Client: The target is a betaproteobacterial 2-isopropylmalate synthase: MNAEGAEHQDNQFQFISLAQQSETGERPHASVVFSNAGREIKASSDGNGPVDASFKAIESEVKSGAEMVLYSVNAISGSTESQGEVTVRLQRSGRVVNGVGADPDIVVASAKAYLSALNKLHSNQEVVAAQG

My starting minibinder is: GSRRRRLRYRRLGNYRVYAYFDDDGKVKATVIRRNPRTGKEETDEAELTGDTLTFDNPVSYIDTEFINFLLEFMKEFEKER

Computed backbone of the complex, before any changes:
């Protein structure tokens, strides 16, 4: 059943799991499982690296049309938990949003950040217009 | 006159990384990746601020091994200021 107009929520896309595979002579590959308004989506893609493959996998199912214009990684030191924090900035039709994800595995943190940014594009709650 | 910039070089696989301080004293790196199948080289600039790496171009080839390598290298380089 296709539901038109997904619900307006900050957490429409939620990360579930990620598997990656990179062998000598093979293209990097990622499989990302995430929910879309409660429906489980299994996405996969090849890429130029596991982060790239993860982004392509997600985008192949969501088809947001957004362009990533910034990728930042923060190594959190001094925390009682070892985590990398990733910020992904997406731009679409003059709208700019930031998504943030955290995980000990930077590939997972990146996927979480990408989905976080997609949630902001979908929600319309806080959108920063692109500045010229 | 122009200043001589201290330049530090390291390699990881198909990546060549040149760390330096820019004119404003920021910790920067030029990252060059050679595609072994086509010979095409792709170049990016990264900046280290505290514990954060920021890339000024979309980078399609990022992976965990490279990010960890770059963070460690640029943090080490920063301590030599």
């Amino acid at each position: 059943m296709n539901a038109e107009g997904a619900e307006h929520q900050d957490n429409q896309f939620q990360f579930i799991s990620l598997a990656q595979q990179s062998e000598t002579g093979e293209r990097p590959h990622a499989s990302v499982v995430f929910s879309n308004a409660g429906r489980e989506i299994k996405a996969s893609s090849d890429g130029n690296g596991p982060v790239d493959a993860s982004f392509k996998a997600i985008e192949s199912e969501v088809k947001s049309g957004a362009e990533m214009v910034l990728y930042s990684v923060n190594a959190i030191s001094g925390s009682t938990e070892s985590q990398g924090e990733v910020t992904v900035r997406l731009q679409r039709s003059g709208r700019v949003v930031n998504g943030v994800g955290a995980d000990p595995d930077i590939v997972v943190a990146s996927a979480k950040a990408y989905l976080s940014a997609l949630n902001k594009l979908h929600s319309n709650q806080e959108v920063v217009a692109a500045q010229g | 006159g122009s200043r001589r910039r201290r330049l530090r070089y390291r390699r990881l696989g198909n990546y060549r990384v040149y760390a330096y301080f820019d004119d404003d004293g920021k910790v920067k790196a030029t990252v060059i990746r050679r595609n072994p199948r086509t010979g095409k080289e792709e170049t990016d600039e990264a900046e280290l601020t505290g514990d954060t790496l920021t890339f000024d171009n979309p980078v399609s080839y990022i992976d965990t091994e490279f990010i960890n390598f770059l963070l460690e290298f640029m943090k080490e380089f920063e301590k030599e200021r």

How does it sit?

Consultant: It pairs edge to edge with a target strand: binder Asp51, Leu53 and Phe55 make backbone hydrogen bonds with target Ala75, Val73 and Tyr71. A binder loop then runs past target Pro50, Val51 and Asp52, and the binder's helix rests Ile67 against target Val73 and Ile106. All structures and binding effects here are computed and would need confirming by experiment.

Client: What if the binder takes threonine 52 to tyrosine, phenylalanine 55 to valine and threonine 64 to tyrosine?

Consultant: That mutant ranks far worse, with no reliable placement on the target. It removes the threonine that hydrogen-bonds to target Asn74 and the ring lying against target Tyr71, while adding bulk near target Ile106. Any of these could contribute.

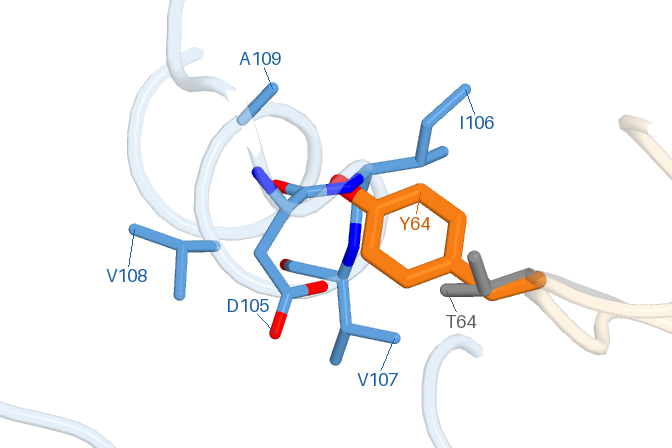
Threonine 64 to tyrosine, overlaid on the parent's pose near target Ile106, with the old side chain gray, the new one orange and target residues blue. The close-ups each come from a single predicted structure, whose polar contacts are dashed; the description keeps to bonds found in a majority of the models.

Client: And leucine 53 to arginine alone?

Consultant: The modelled interaction gets much weaker, and the pose becomes uncertain. Leucine bonds to target Val73 through its backbone, which arginine could also do, so perhaps a long, charged side chain is unwelcome beside that valine.

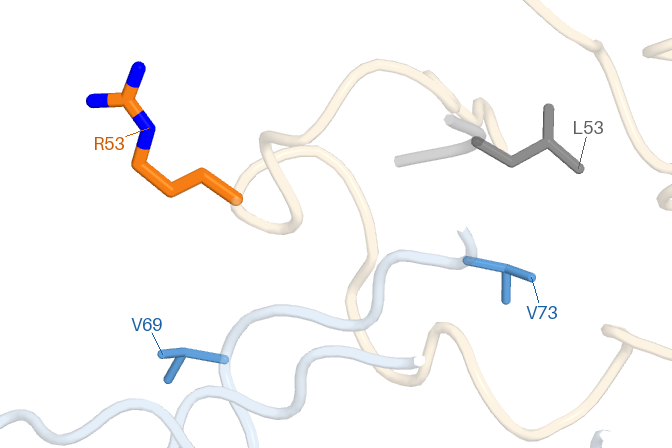
Leucine 53 to arginine, overlaid on the parent's pose beside target Val69 and Val73.

Client: Phenylalanine 55 to leucine, proline 58 to alanine and aspartate 63 to glutamine?

Consultant: These are predicted to weaken binding. The original residues lie against target Tyr71, Met68 and Pro50, respectively, but the mutant's position is too doubtful to show which contact suffers.

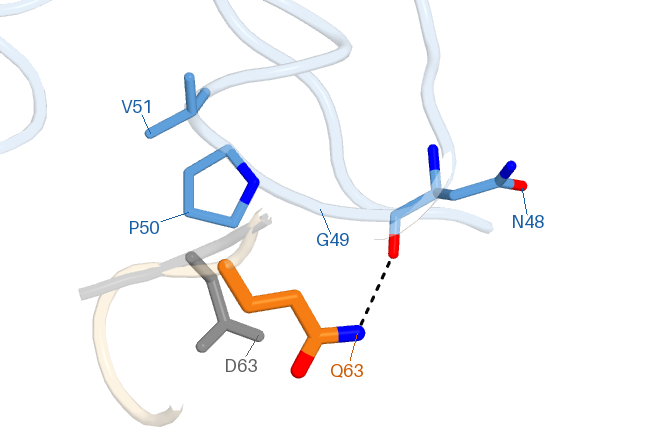
Aspartate 63 to glutamine, near target Pro50 and Val51.

Client: What about phenylalanine 55 to methionine with aspartate 63 to tyrosine?

Consultant: This pair ranks much worse and has no dependable pose. A flexible chain may replace the ring poorly at target Tyr71, or tyrosine may crowd target Pro50.

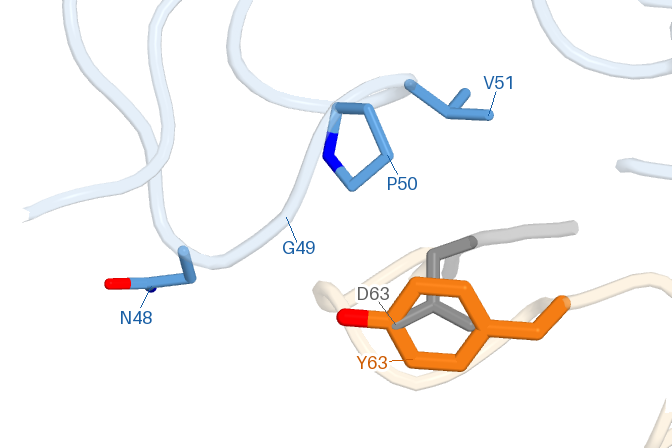
Aspartate 63 to tyrosine, overlaid on the parent's pose near target Pro50 and Val51.

Client: How does leucine 53 to glutamine fare?

Consultant: It ranks about level, so the parent stays. The backbone bond to target Val73 survives; binder Pro58 gains contact with target Tyr71, while binder Asp63 leaves target Pro50. A neutral polar side chain seems tolerable where arginine is not.

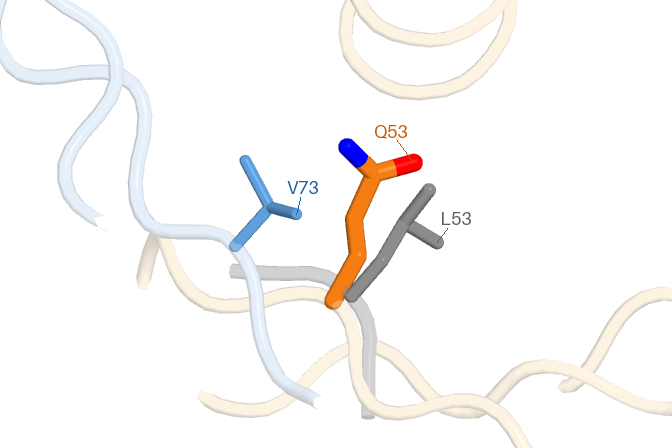
Leucine 53 to glutamine, beside target Val73.

Client: Arginine 37 to tyrosine, leucine 53 to glutamate and phenylalanine 55 to methionine?

Consultant: Predicted binding diminishes sharply, with no clear docking. Arg37 only grazes target Gly25, so I suspect the strand replacements, which put a charge beside target Val73 and remove the ring from target Tyr71.

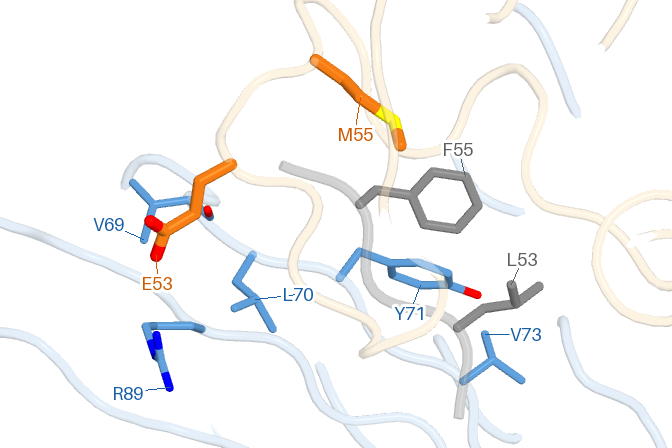
Leucine 53 to glutamate and phenylalanine 55 to methionine, overlaid on the parent's pose near target Tyr71 and Val73.

Client: Valine 59 to leucine, serine 60 to asparagine and isoleucine 67 to arginine?

Consultant: The mutant ranks far worse and cannot be placed with confidence. Val59 skims target Met68 and Ser60 meets target Asp52, but the likeliest problem is a charge replacing Ile67 against the hydrophobic target Val73 and Ile106.

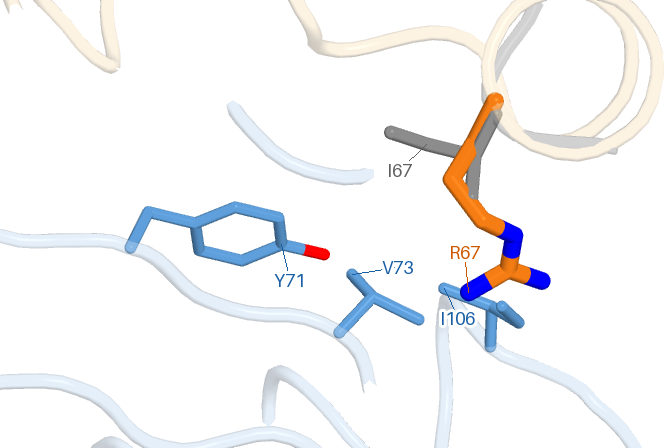
Isoleucine 67 to arginine, overlaid on the parent's pose near target Val73 and Ile106.

Client: Suppose leucine 53 to glutamine comes with tyrosine 61 to serine.

Consultant: Then the modelled interaction gets far weaker, with no trustworthy pose. Glutamine alone is neutral, which implicates the serine or the combination. Tyr61 hardly reaches target Asn48, so its contacts don't explain this; it may support the binder's loop.

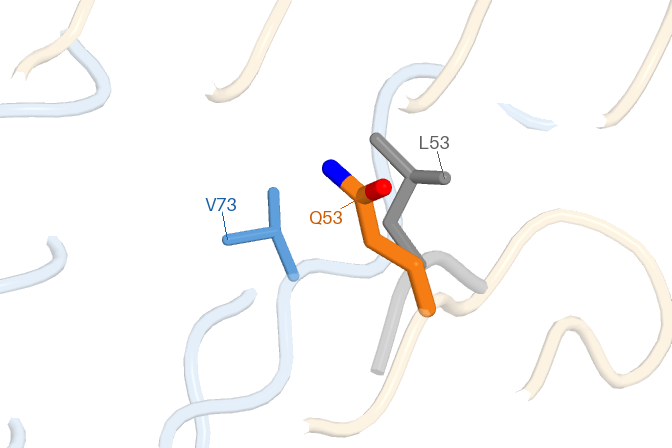
Leucine 53 to glutamine, next to target Val73.

Client: Aspartate 51 to phenylalanine, threonine 52 to valine and aspartate 63 to methionine?

Consultant: They are predicted to weaken binding greatly, and the docking is unresolved. Polar residues at target Ala75, Asn74 and Pro50 all turn hydrophobic. Valine has threonine's shape but lacks a hydroxyl to offer Asn74, one possible cost.

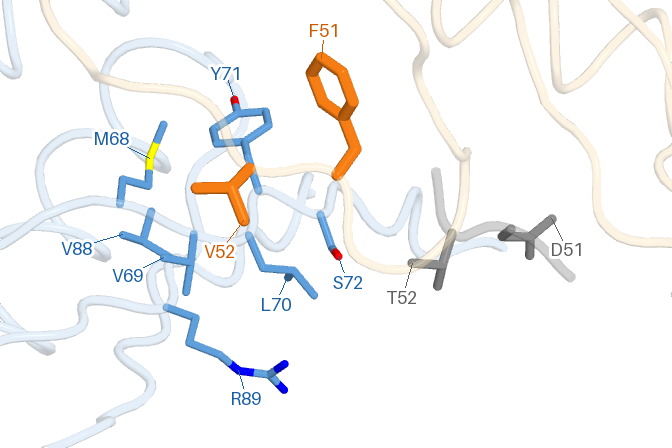
Aspartate 51 to phenylalanine and threonine 52 to valine, overlaid on the parent's pose, with target Met68 through Ser72.

Client: What does proline 58 to phenylalanine do?

Consultant: It is predicted to strengthen binding, and this mutant becomes the parent. Proline touches only target Met68, whereas phenylalanine reaches target Val51, Asp52, Phe55, Met68 and Tyr71. The ring apparently fills a largely hydrophobic hollow between the target's helix and strand.

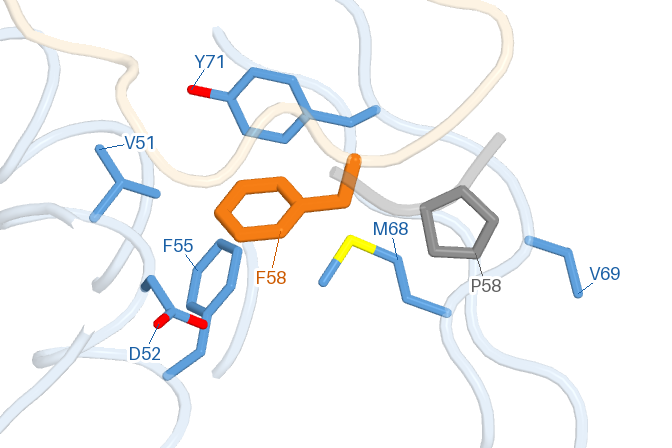
Proline 58 to phenylalanine, among target Val51, Asp52, Phe55, Met68 and Tyr71.

Client: On that parent, arginine 37 to phenylalanine and valine 59 to proline?

Consultant: The pair is predicted to boost binding greatly, and both carry forward. Arg37 in this parent lies against target Arg27, like charge against like; phenylalanine spreads across target Gly25, Glu26 and Arg27. Pro59 meets target Tyr71, where valine has no lasting contact, and binder Ser60 gains a hydrogen bond to target Asn48. Relieved repulsion and a stiffer loop could both help.

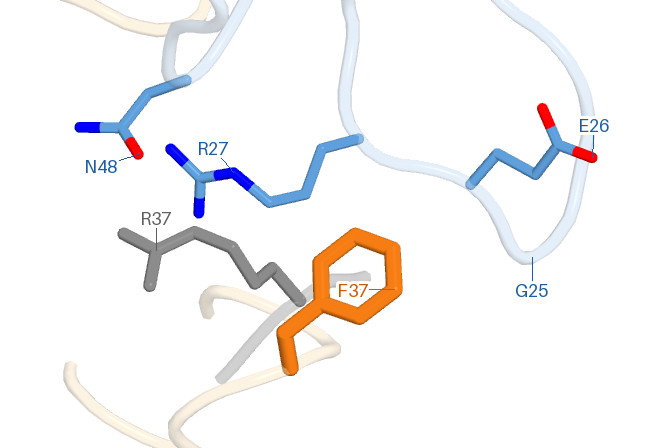
Arginine 37 to phenylalanine, beside target Gly25, Glu26 and Arg27.

Client: Isoleucine 62 to valine?

Consultant: The ranking barely moves, and the parent is kept. Both loop residues nestle against target Val51 and Tyr71, so the extra carbon seems dispensable.

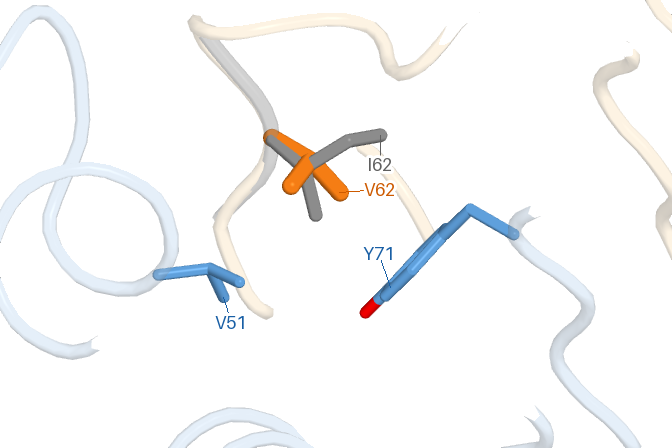
Isoleucine 62 to valine, by target Val51 and Tyr71.

Client: Threonine 54 to serine with isoleucine 67 to methionine?

Consultant: The modelled interaction gets much weaker. Serine still touches target Ser72 but loses threonine's hydrogen bond to it and the contact with target Leu70. Binder Leu53 also loses its bond to target Ser72, and binder Ile62 leaves target Tyr71. Methionine retains target Val73 and Ile106, so losing threonine's strand-favoring branch is the likelier cause, though not isolated.

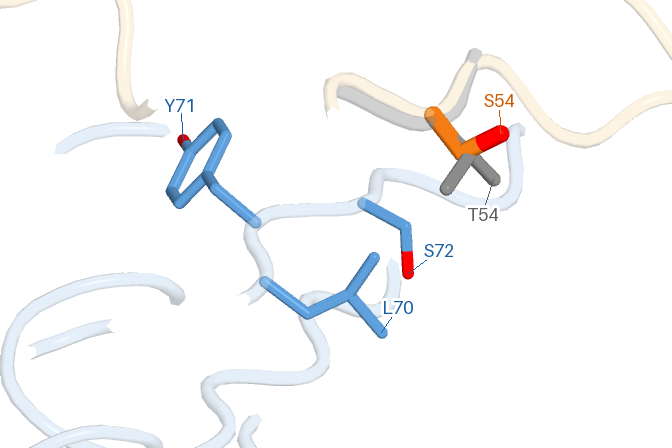
Threonine 54 to serine, near target Leu70 and Ser72.

Client: Aspartate 51 to asparagine, leucine 53 to isoleucine and isoleucine 62 to valine?

Consultant: This mutant ranks better and takes over as the parent. The contacts don't explain why: the backbone bonds to target Ala75, Ser72 and Val73 persist, as does packing on target Val51 and Tyr71. Valine alone is neutral, so removing a charge at 51 or adding a strand-favoring branch at 53 may matter.

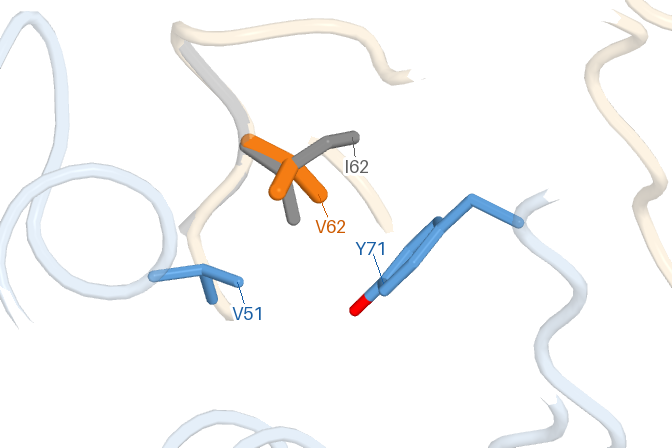
Isoleucine 62 to valine, with target Val51 and Tyr71.

Client: Asparagine 51 to alanine, isoleucine 53 to glutamine and phenylalanine 58 to valine?

Consultant: They are predicted to diminish binding substantially. Valine loses the ring's reach to target Val51 and Asp52, probably underfilling the hollow. The bonds to target Ala75 and Val73 remain, but position 53 loses its bond to target Ser72. Further off, binder Arg33 releases target Asn48, and binder Phe37 leaves target Gly25.

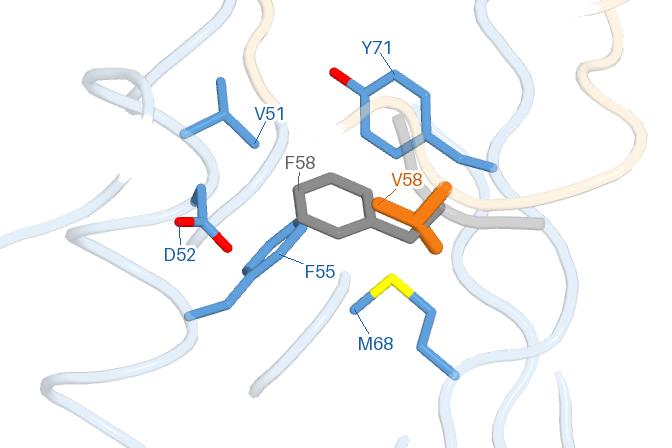
Phenylalanine 58 to valine, among target Val51, Asp52, Phe55, Met68 and Tyr71.

Client: Threonine 30 to aspartate, aspartate 56 to serine and lysine 79 to arginine?

Consultant: Predicted binding is essentially unchanged, so none is kept. Positions 30 and 79 stay clear of the target, and Ser56 merely brushes target Val69 and Leu70, much as aspartate brushes Val69.

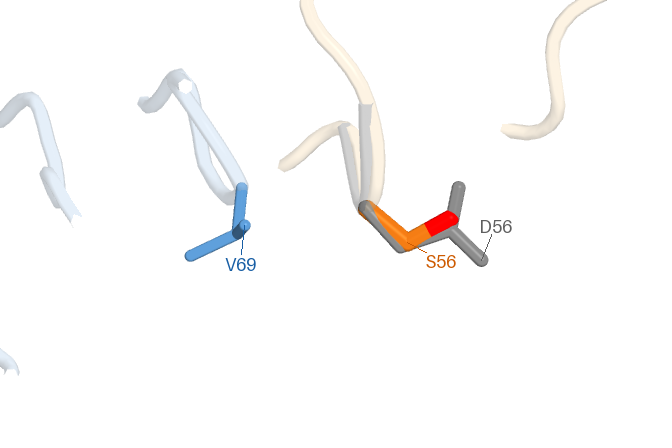
Aspartate 56 to serine, near target Val69.

Client: Threonine 64 to glutamine?

Consultant: It ranks about the same, and the parent stands. Threonine scarcely reaches target Ile106, while the longer glutamine rests on it and hydrogen-bonds to its backbone. Immobilizing a flexible polar chain may cost as much as that gains.

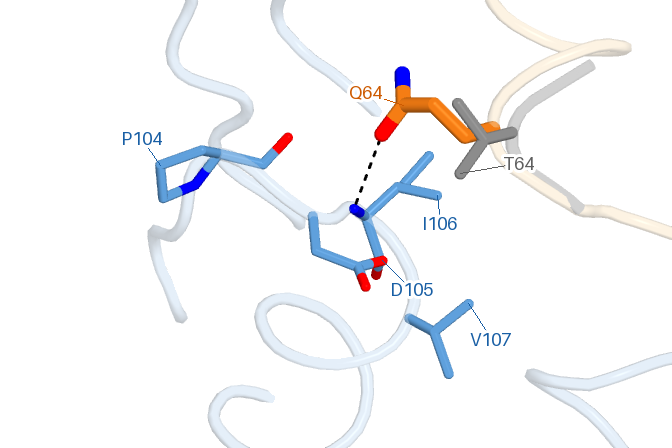
Threonine 64 to glutamine, near target Asp105, Ile106 and Val107.

Client: Phenylalanine 37 to tyrosine, phenylalanine 55 to leucine and aspartate 56 to glutamate?

Consultant: Together they rank far worse. Tyrosine shifts from target Gly25 and Glu26 toward target Pro28 and Asn48, and binder Arg33 loses its bond to that asparagine. Leu55 keeps the backbone bond and adds packing on target Tyr71, but binder Pro59 loses that ring. Glu56 stays peripheral. The hydroxyl or the leucine may be displacing neighbors.

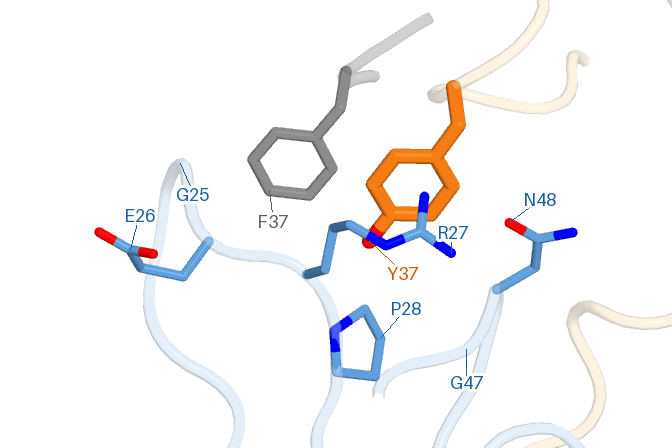
Phenylalanine 37 to tyrosine, near target Gly25 through Pro28 and Asn48.

Client: Serine 60 to threonine with threonine 64 to glutamine?

Consultant: The modelled interaction holds steady, and neither is adopted. Threonine preserves serine's hydroxyl and its contacts with target Asn48, Gly49 and Asp52. Glutamine again bonds to target Ile106 without evident benefit.

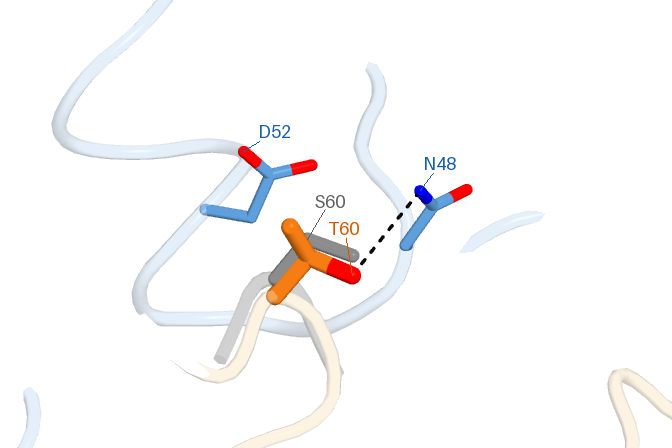
Serine 60 to threonine, beside target Asn48 and Asp52.

Client: Which design ranks best overall?

Consultant: The current parent, which ranks far better than the start and has a confidently predicted interface. It carries Phe37, Asn51, Ile53, Phe58, Pro59 and Val62, and reads: GSRRRRLRYRRLGNYRVYAYFDDDGKVKATVIRRNPFTGKEETDEAELTGNTITFDNFPSYVDTEFINFLLEFMKEFEKER

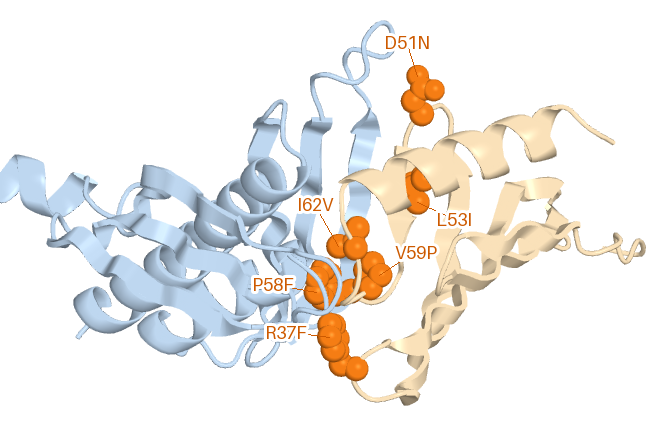
The final complex, with the target pale blue, the binder pale orange and side chains differing from the start as orange spheres.

Client: So what does this target want?

Consultant: The predictions favor a binder strand pairing with target Tyr71 through Ala75, with Thr52 and Thr54 hydrogen-bonding to target Asn74 and Ser72, an uncharged residue such as isoleucine at 53, and Phe55 retained. The clearest single gain is binder Phe58 in the hollow by target Val51, Phe55, Met68 and Tyr71. Binder Phe37 against the target's Gly25 to Arg27 loop and Pro59 against target Tyr71 are favored as a pair.

Around these, the models favor a branched hydrophobic residue at binder 62, isoleucine at 67 against target Val73 and Ile106, and a small hydroxyl side chain at 60, which joins binder Arg33 and Asn35 in bonding to target Asn48. They disfavor arginine at 53. From combined replacements only, they also caution against charge at 67, a small residue at 58, and losing Thr54, Phe55 or Tyr61.